# Nanobody variants against an alphaproteobacterial STAS domain

A proline sits in a loop just beyond a leucine-rich helix, marking one edge of the binding site on this STAS domain-containing protein from Alphaproteobacteria. The binder was a nanobody. Every binding verdict here came from scoring predicted structures, and nothing was measured.

Target: MTVRLVDGVTIVLEGQCEIDDADPLLRHLLAAPHATVDWRLCQGAHTAIIQILLASKAVVHGLPDSIFLQRNVAPLVKKAQD

Starting nanobody: QVQLVESGGGLVQAGGSLRLSCAASGYTVDDNIMGWFRQAPGKEREGVAAMVSRVGLTLYADSVKGRFTISRDKGKNTVYLQMDSLKPEDTATYYCAALVVYSGGSRESHWGQGTQVTVSS

Here is the predicted structure of the unmutated complex.
């Protein structure tokens, strides 16, 4: 699974997160609004995933498994969360 | 206090249309993620449509694409779900939900009480 909620406290992004993963990501954020997003195994993310992370001010754990996401997305996500 | 109140559900014939409304109080719909979810008896709750208002992003479940439209009216602080070409499979309780993000970074989720949509063949 590319998007999962673990123990009600962590949303895990893994592998290639596509547009269809936006729905489960939103559902998990609504179910666990205080959850952190662990994206250390995330190899890619559709723009919709990134927009949800930014808009929700998601608290992310670690760095994604993608140089593109590390360089271009992680700074934006970490700045948005605080 | 954040409150979400759904309205507009009812009984409609297949092929017909309904417009659901979700009136929000206690926050502005501009800066939040809002969505419509549904749950049919014996099934898990599923996402139907969502709006990330800040960036103009709208998302739809594959089963409703081309038939349902999510929109908002900032003046009324209300989010809508226009449902066209309804099918018996769309029969469910529909819930409005919001993820509210505060300036300090805390997040809260809020759910409405639900409104019933029944589509007869």
């Amino acid at each position: 699974m590319t998007v999962r909620l673990v123990d009600g406290v962590t949303i895990v992004l893994e592998g290639q997160c596509e547009i269809d993963d936006a729905d489960p990501l939103l559902r998990h954020l609504l179910a666990a609004p205080h959850a952190t997003v662990d994206w250390r195994l995330c190899q890619g993310a559709h723009t919709a995933i990134i927009q949800i992370l930014l808009a929700s001010k998601a608290v992310v754990h670690g760095l994604p498994d993608s140089i593109f996401l590390q360089r271009n997305v992680a700074p934006l996500v970490k700045k948005a969360q605080d | 206090q954040v409150q979400l109140v759904e309205s507009g559900g009812g009984l409609v014939q297949a092929g017909g249309s309904l417009r659901l409304s979700c009136a929000a109080s206690g926050y502005t719909v501009d800066d939040n993620i809002m969505g419509w979810f549904r749950q049919a008896p014996g099934k898990e709750r599923e996402g139907v449509a969502a709006m990330v208002s800040r960036v103009g992003l709208t998302l739809y479940a594959d089963s409703v694409k081309g038939r349902f439209t999510i929109s908002r009216d900032k003046g009324k602080n209300t989010v809508y779900l226009q449902m066209d070409s309804l099918k018996p499979e769309d029969t469910a309780t529909y819930y409005c939900a919001a993820l509210v993000v505060y300036s300090g970074g805390s997040r809260e989720s809020h759910w409405g009480q639900g409104t019933q949509v029944t589509v007869s063949s």

Numbering runs sequentially along each chain, without an antibody scheme. In the starting model, the nanobody's framework residues F37 and W111 lay against target L30, CDR1 and CDR2 met the helical surface, and CDR3 reached the loops around target P33 and K57. Each variant was built on the incumbent, the best design to that point, and its substitutions were kept only if it did better.

## 1. R107T+E108D

R107T+E108D was predicted to be a far looser binder than the incumbent. In CDR3, R107 had hydrogen-bonded to the target backbone at P33, A35 and K57, while E108 only grazed P33. The variant could not be placed reliably. Threonine's short reach was a plausible cause, but the substitutions were not separated.

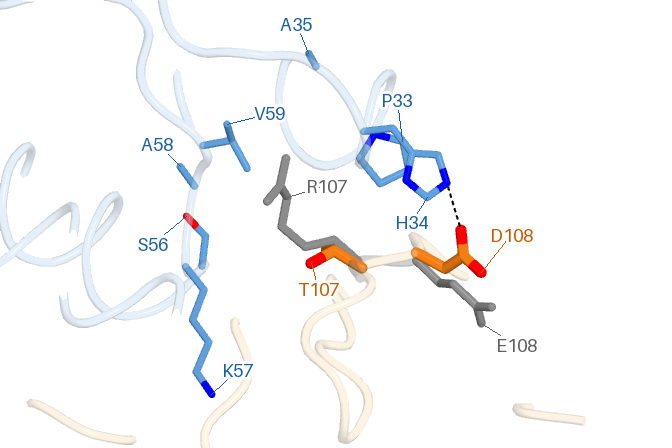
R107T+E108D near target P33, A35 and K57, with old side chains gray, new ones orange and target residues blue. The close-ups each come from a single predicted structure, whose polar contacts are dashed; only those that persist from model to model count as bonds in the text.

## 2. S109R

In the modelled complex, S109R bound less favorably than the incumbent. This CDR3 serine had hydrogen-bonded to the backbone of target L30 and nestled against L30 and P33. No dependable binding geometry emerged with arginine, which was probably too long to make that close-range bond.

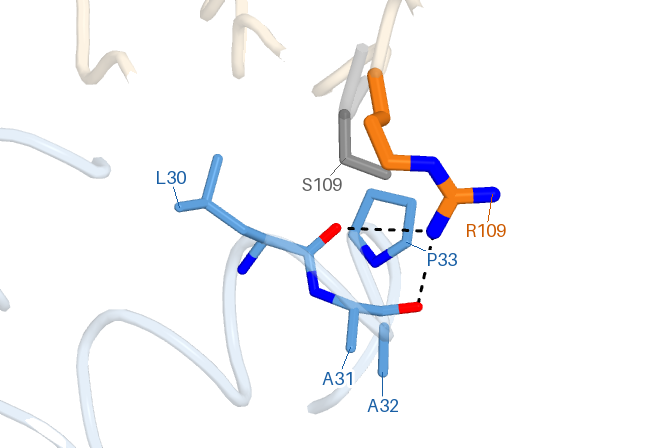
S109R beside target L30 and P33.

## 3. V101K+R107F

For V101K+R107F, predicted affinity fell far below the incumbent's. V101 in CDR3 had rested against target S56 and K57, so lysine risked bringing positive charges together. Phenylalanine had no side-chain donors to replace those of R107. Either could explain why the complex became uncertain.

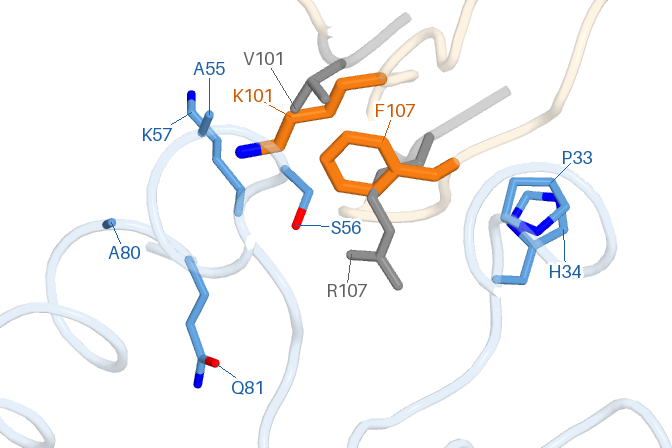
V101K+R107F laid onto the earlier design's pose, near target P33, S56 and K57.

## 4. V55I+E108Y

V55I+E108Y came out as a looser predicted binder than the incumbent. In CDR2, V55 had touched target Q51, and isoleucine added A48 and I52, while Y108 made no consistent contact. The nanobody shifted, gaining contacts with target A22 and L26, but its F37 left R27 and L30 and its L57 left A48. The local gains apparently did not repay those losses.

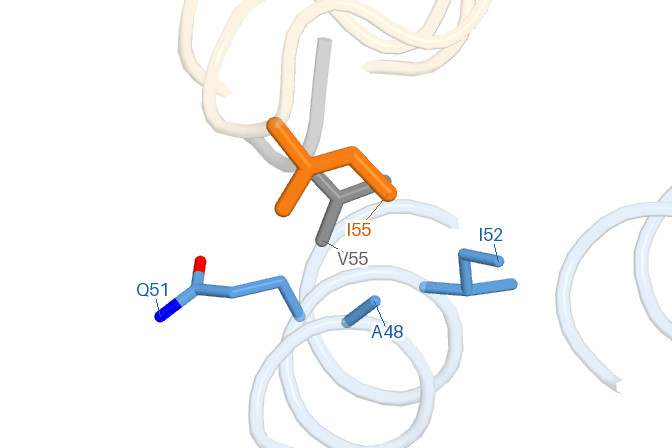
V55I near target A48, Q51 and I52, with the old binder laid onto the new pose.

## 5. I33L+L57M

The I33L+L57M variant was computed to bind about as favorably as the incumbent. Leucine in CDR1 kept isoleucine's contacts with target L26, A55 and S56. Methionine in CDR2 kept target A48 and added Q51. Both positions seemed to tolerate a similar hydrophobic side chain, but neither substitution was retained.

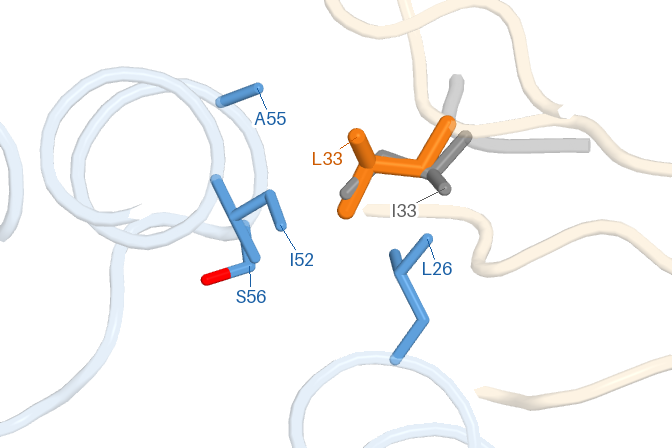
I33L among target L26, I52, A55 and S56.

## 6. V52I+S106R

With V52I+S106R, predicted affinity improved over the incumbent. V52 in CDR2 had only brushed target I52 and A55, whereas isoleucine sat firmly against both and reached Q51. CDR3 position 106 had no persistent contact before or after. An extra methylene filling a gap was the likelier explanation, though it was not tested alone. This variant became the incumbent.

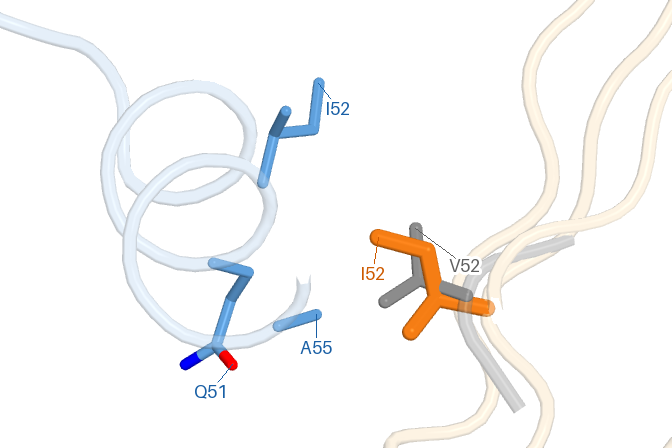
V52I facing target Q51, I52 and A55.

## 7. I52L+R107H

I52L+R107H was expected to bind much more loosely than the incumbent, and its placement was unresolved. Leucine moved the branch point of the side chain fitted against target Q51, I52 and A55. Histidine could hardly span the backbone sites that R107 had bridged. Their separate effects were unknown.

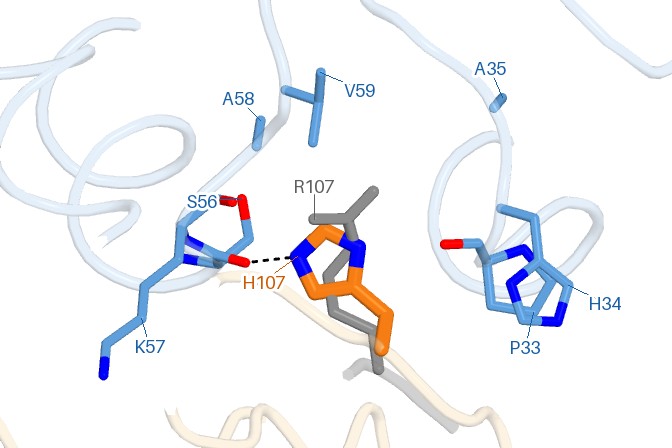
R107H near target P33, A35 and K57.

## 8. L59M+A98M+R107T

In the modelled complex, L59M+A98M+R107T bound far less favorably than the incumbent. L59 in CDR2 had touched target A22, and A98 in CDR3 had just reached L30. No credible arrangement was found. This was a second large loss involving threonine at 107, again confounded by other substitutions.

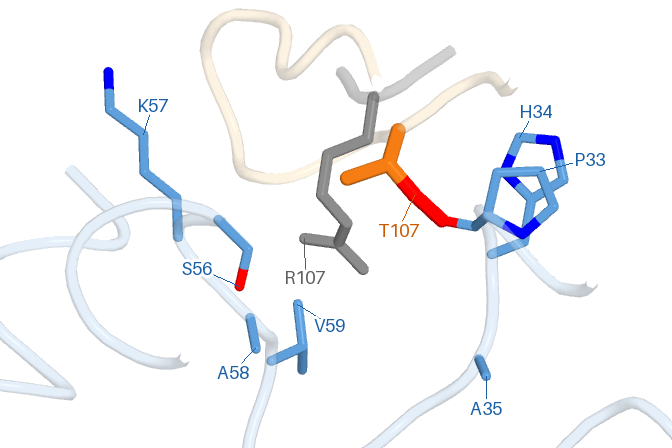
R107T beside the target's P33–A35 and S56–V59 stretches.

## 9. L99S+R107Y+S109G

Predicted affinity for L99S+R107Y+S109G dropped sharply from the incumbent's. The variant shrank the leucine lying against target S56, exchanged the backbone-binding arginine for a bulky ring, and removed the hydroxyl bonded to L30. With so much of CDR3 altered and no trustworthy complex, no single cause could be assigned.

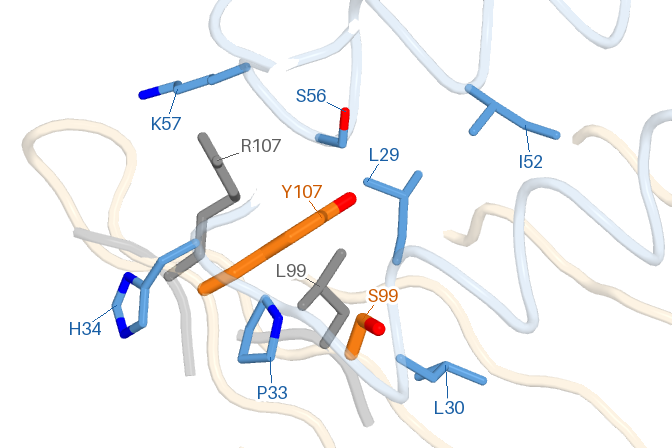
L99S+R107Y near target L30, P33 and S56.

## 10. L99T+V101I

L99T+V101I was a much looser predicted binder than the incumbent, with no settled orientation. L99 and V101 had both met target S56, and V101 also met K57. Threonine may have offered too little hydrophobic surface, or isoleucine too much bulk. The loss occurred even though R107 remained.

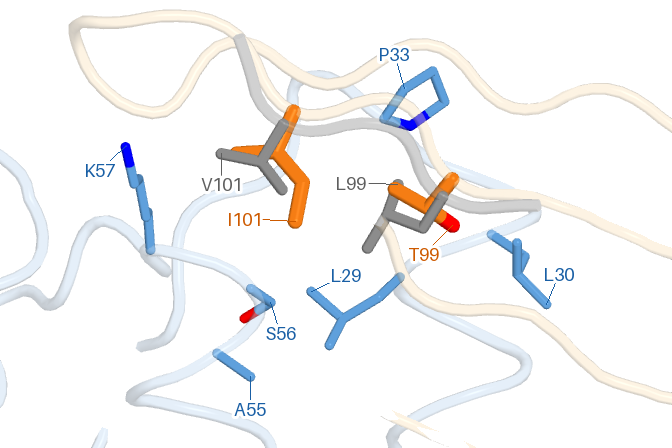
L99T+V101I near target L29, P33, S56 and K57.

## 11. L57N+L59E+L99W

The L57N+L59E+L99W variant was modelled as binding far less favorably than the incumbent. Polar groups replaced the CDR2 leucines that had covered target A48 and A22, and glutamate risked repulsion from target D23. Tryptophan may also have crowded target S56. The complex was too uncertain to distinguish these possibilities.

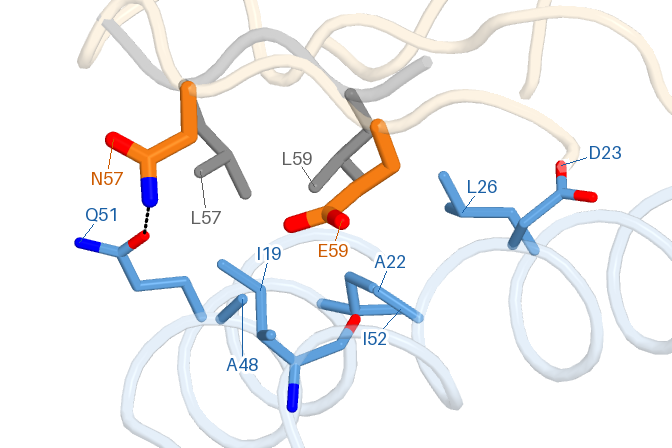
L57N+L59E near target A22, D23 and A48.

## 12. S109V

With S109V, predicted affinity was greatly diminished versus the incumbent, and no reliable docking remained. Valine is compact but branched, and it cannot donate serine's hydrogen bond to the backbone of target L30. Together with S109R, this suggested that the position needed both small size and a polar tip.

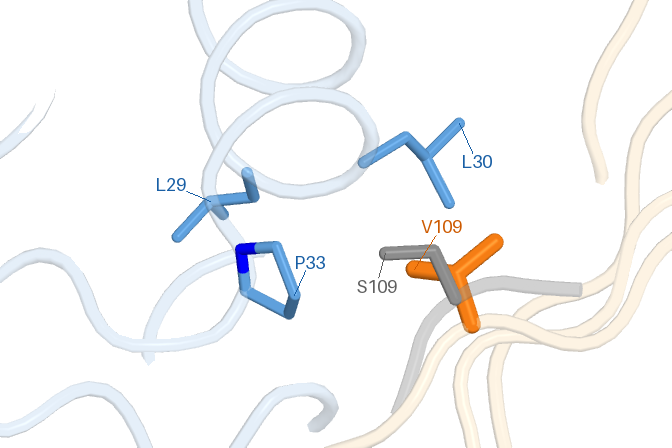
S109V beside target L29, L30 and P33.

## 13. I52H+L99H+R107M

I52H+L99H+R107M was predicted to bind far more loosely than the incumbent. Polar rings replaced the aliphatic side chains at target I52 and A55 and at target S56. Methionine kept much of arginine's length without its hydrogen bonding. Any of these could have left the binding mode undefined.

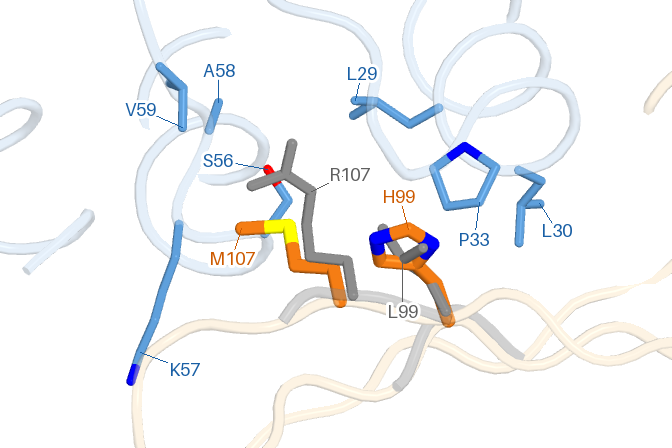
L99H+R107M laid onto the earlier design's pose, near target L29, P33, S56 and K57.

## 14. V101H+R107M+E108L

In the computed complex, V101H+R107M+E108L bound much less favorably than the incumbent and could not be positioned with confidence. E108 had contributed little contact. Suspicion therefore fell on the larger ring beside target S56 and K57 and on the missing donors at 107, though neither was isolated.

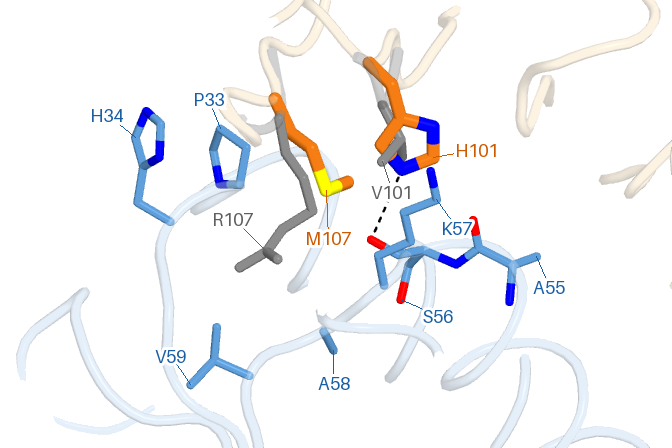
V101H+R107M near target P33, S56 and K57.

## 15. R107N

For R107N, predicted affinity rose above the incumbent's. Asparagine gave up arginine's hydrogen bonds to target P33, A35 and K57 but stayed against P33. Its side chain bonded to the backbone of target S56, and its own backbone bonded to H34. Nanobody G104 also gained a main-chain hydrogen bond with target Q81.

This single substitution showed that positive charge was dispensable here. A short amide apparently satisfied the target backbone in another way and let CDR3 settle differently. It was carried forward.

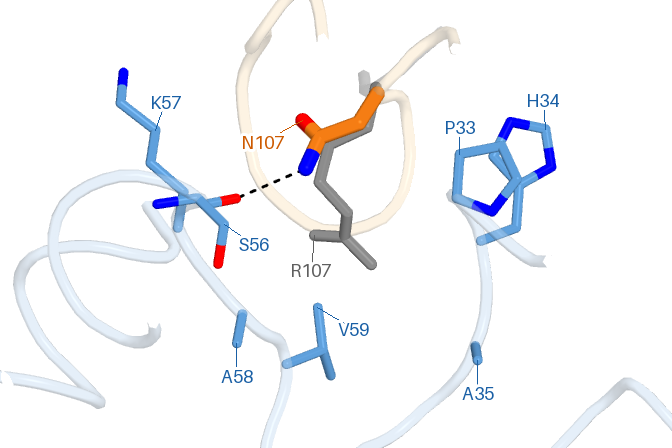
R107N among target P33, H34, S56 and K57.

## 16. L99F+Y102L

L99F+Y102L proved a far looser predicted binder than the incumbent. Phenylalanine kept L99's current contacts with target L29 and P33 and added S56. Leucine lost Y102's faint contact with target K57, and the bond from nanobody G104 to target Q81 disappeared. Either substitution might have disturbed CDR3, and the contacts only partly explained so large a drop.

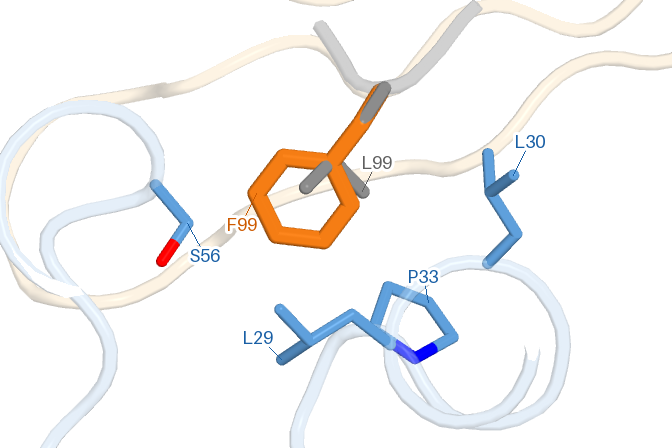
L99F among target L29, L30, P33 and S56.

## 17. I52V+V101Y+N107R

The I52V+V101Y+N107R variant bound far less favorably than the incumbent in the model. Valine again only skimmed target I52 and A55, and tyrosine kept K57 but lost S56. Arginine bonded to the P33 and K57 backbone in place of asparagine's links to H34 and S56. Nanobody L99 also lost target L29, and G104 lost Q81. Undoing earlier gains probably contributed, leaving tyrosine's share unclear.

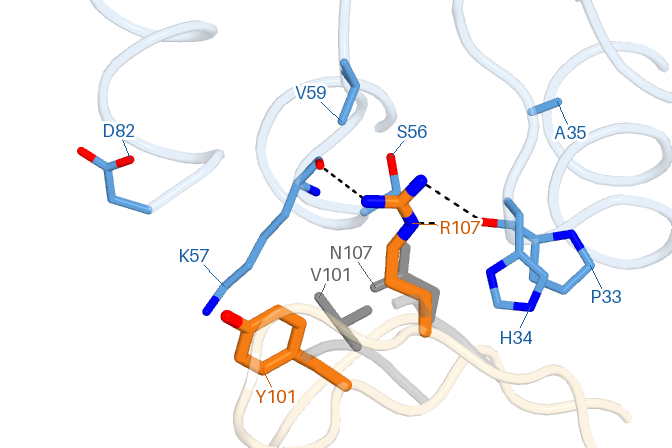
V101Y+N107R near target P33, H34, S56 and K57.

## 18. M34E+L59F+S103G

With M34E+L59F+S103G, predicted affinity improved over the incumbent. Position 59 moved from target A22 to A48 and I52, and nanobody L57 gained Q51. CDR1 position 34 made no lasting contact in either form, while G103 still grazed target K57 and Q81 but no longer D82. The aromatic ring covering a hydrophobic patch was the most visible explanation, though it was not isolated. All three substitutions were kept.

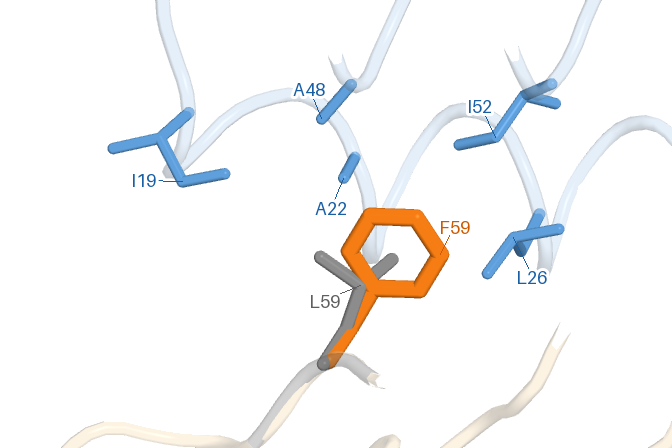
L59F near target A22, A48 and I52.

## The final design and what the target wants

The best design overall carried M34E+V52I+L59F+S103G+S106R+R107N. Its interface was modelled with confidence, and it was predicted to bind far better than the starting nanobody.

Final nanobody: QVQLVESGGGLVQAGGSLRLSCAASGYTVDDNIEGWFRQAPGKEREGVAAMISRVGLTFYADSVKGRFTISRDKGKNTVYLQMDSLKPEDTATYYCAALVVYGGGRNESHWGQGTQVTVSS

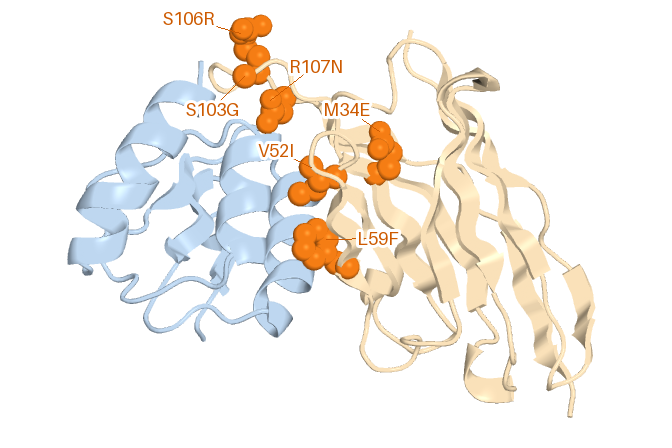
The final complex, with the target pale blue, the binder pale orange and side chains that differ from the start as orange spheres.

The predictions favored hydrophobic cover across the target's helices. Nanobody F37, A97 and W111 surrounded target L30, and isoleucine or leucine at 33 met L26, A55 and S56. In CDR2, I52 and F59 converged on target I52, with L57 beside Q51, although their individual benefits remained inferred.

Along the target's loops, the predictions favored compact polar side chains able to bond to backbone: serine at 109 for target L30 and asparagine at 107 for target S56. These preferences had the firmest support, coming from single substitutions. Medium aliphatic residues suited 99 and 101, where every replacement, always made in combination, accompanied a large predicted loss.

The models argued against arginine or valine at 109, aromatic or nonpolar residues at 107, and polar replacements on the hydrophobic CDR2 face, the last two on combined substitutions only. They also disfavored gaining local contacts at the cost of moving nanobody F37 off target R27 and L30.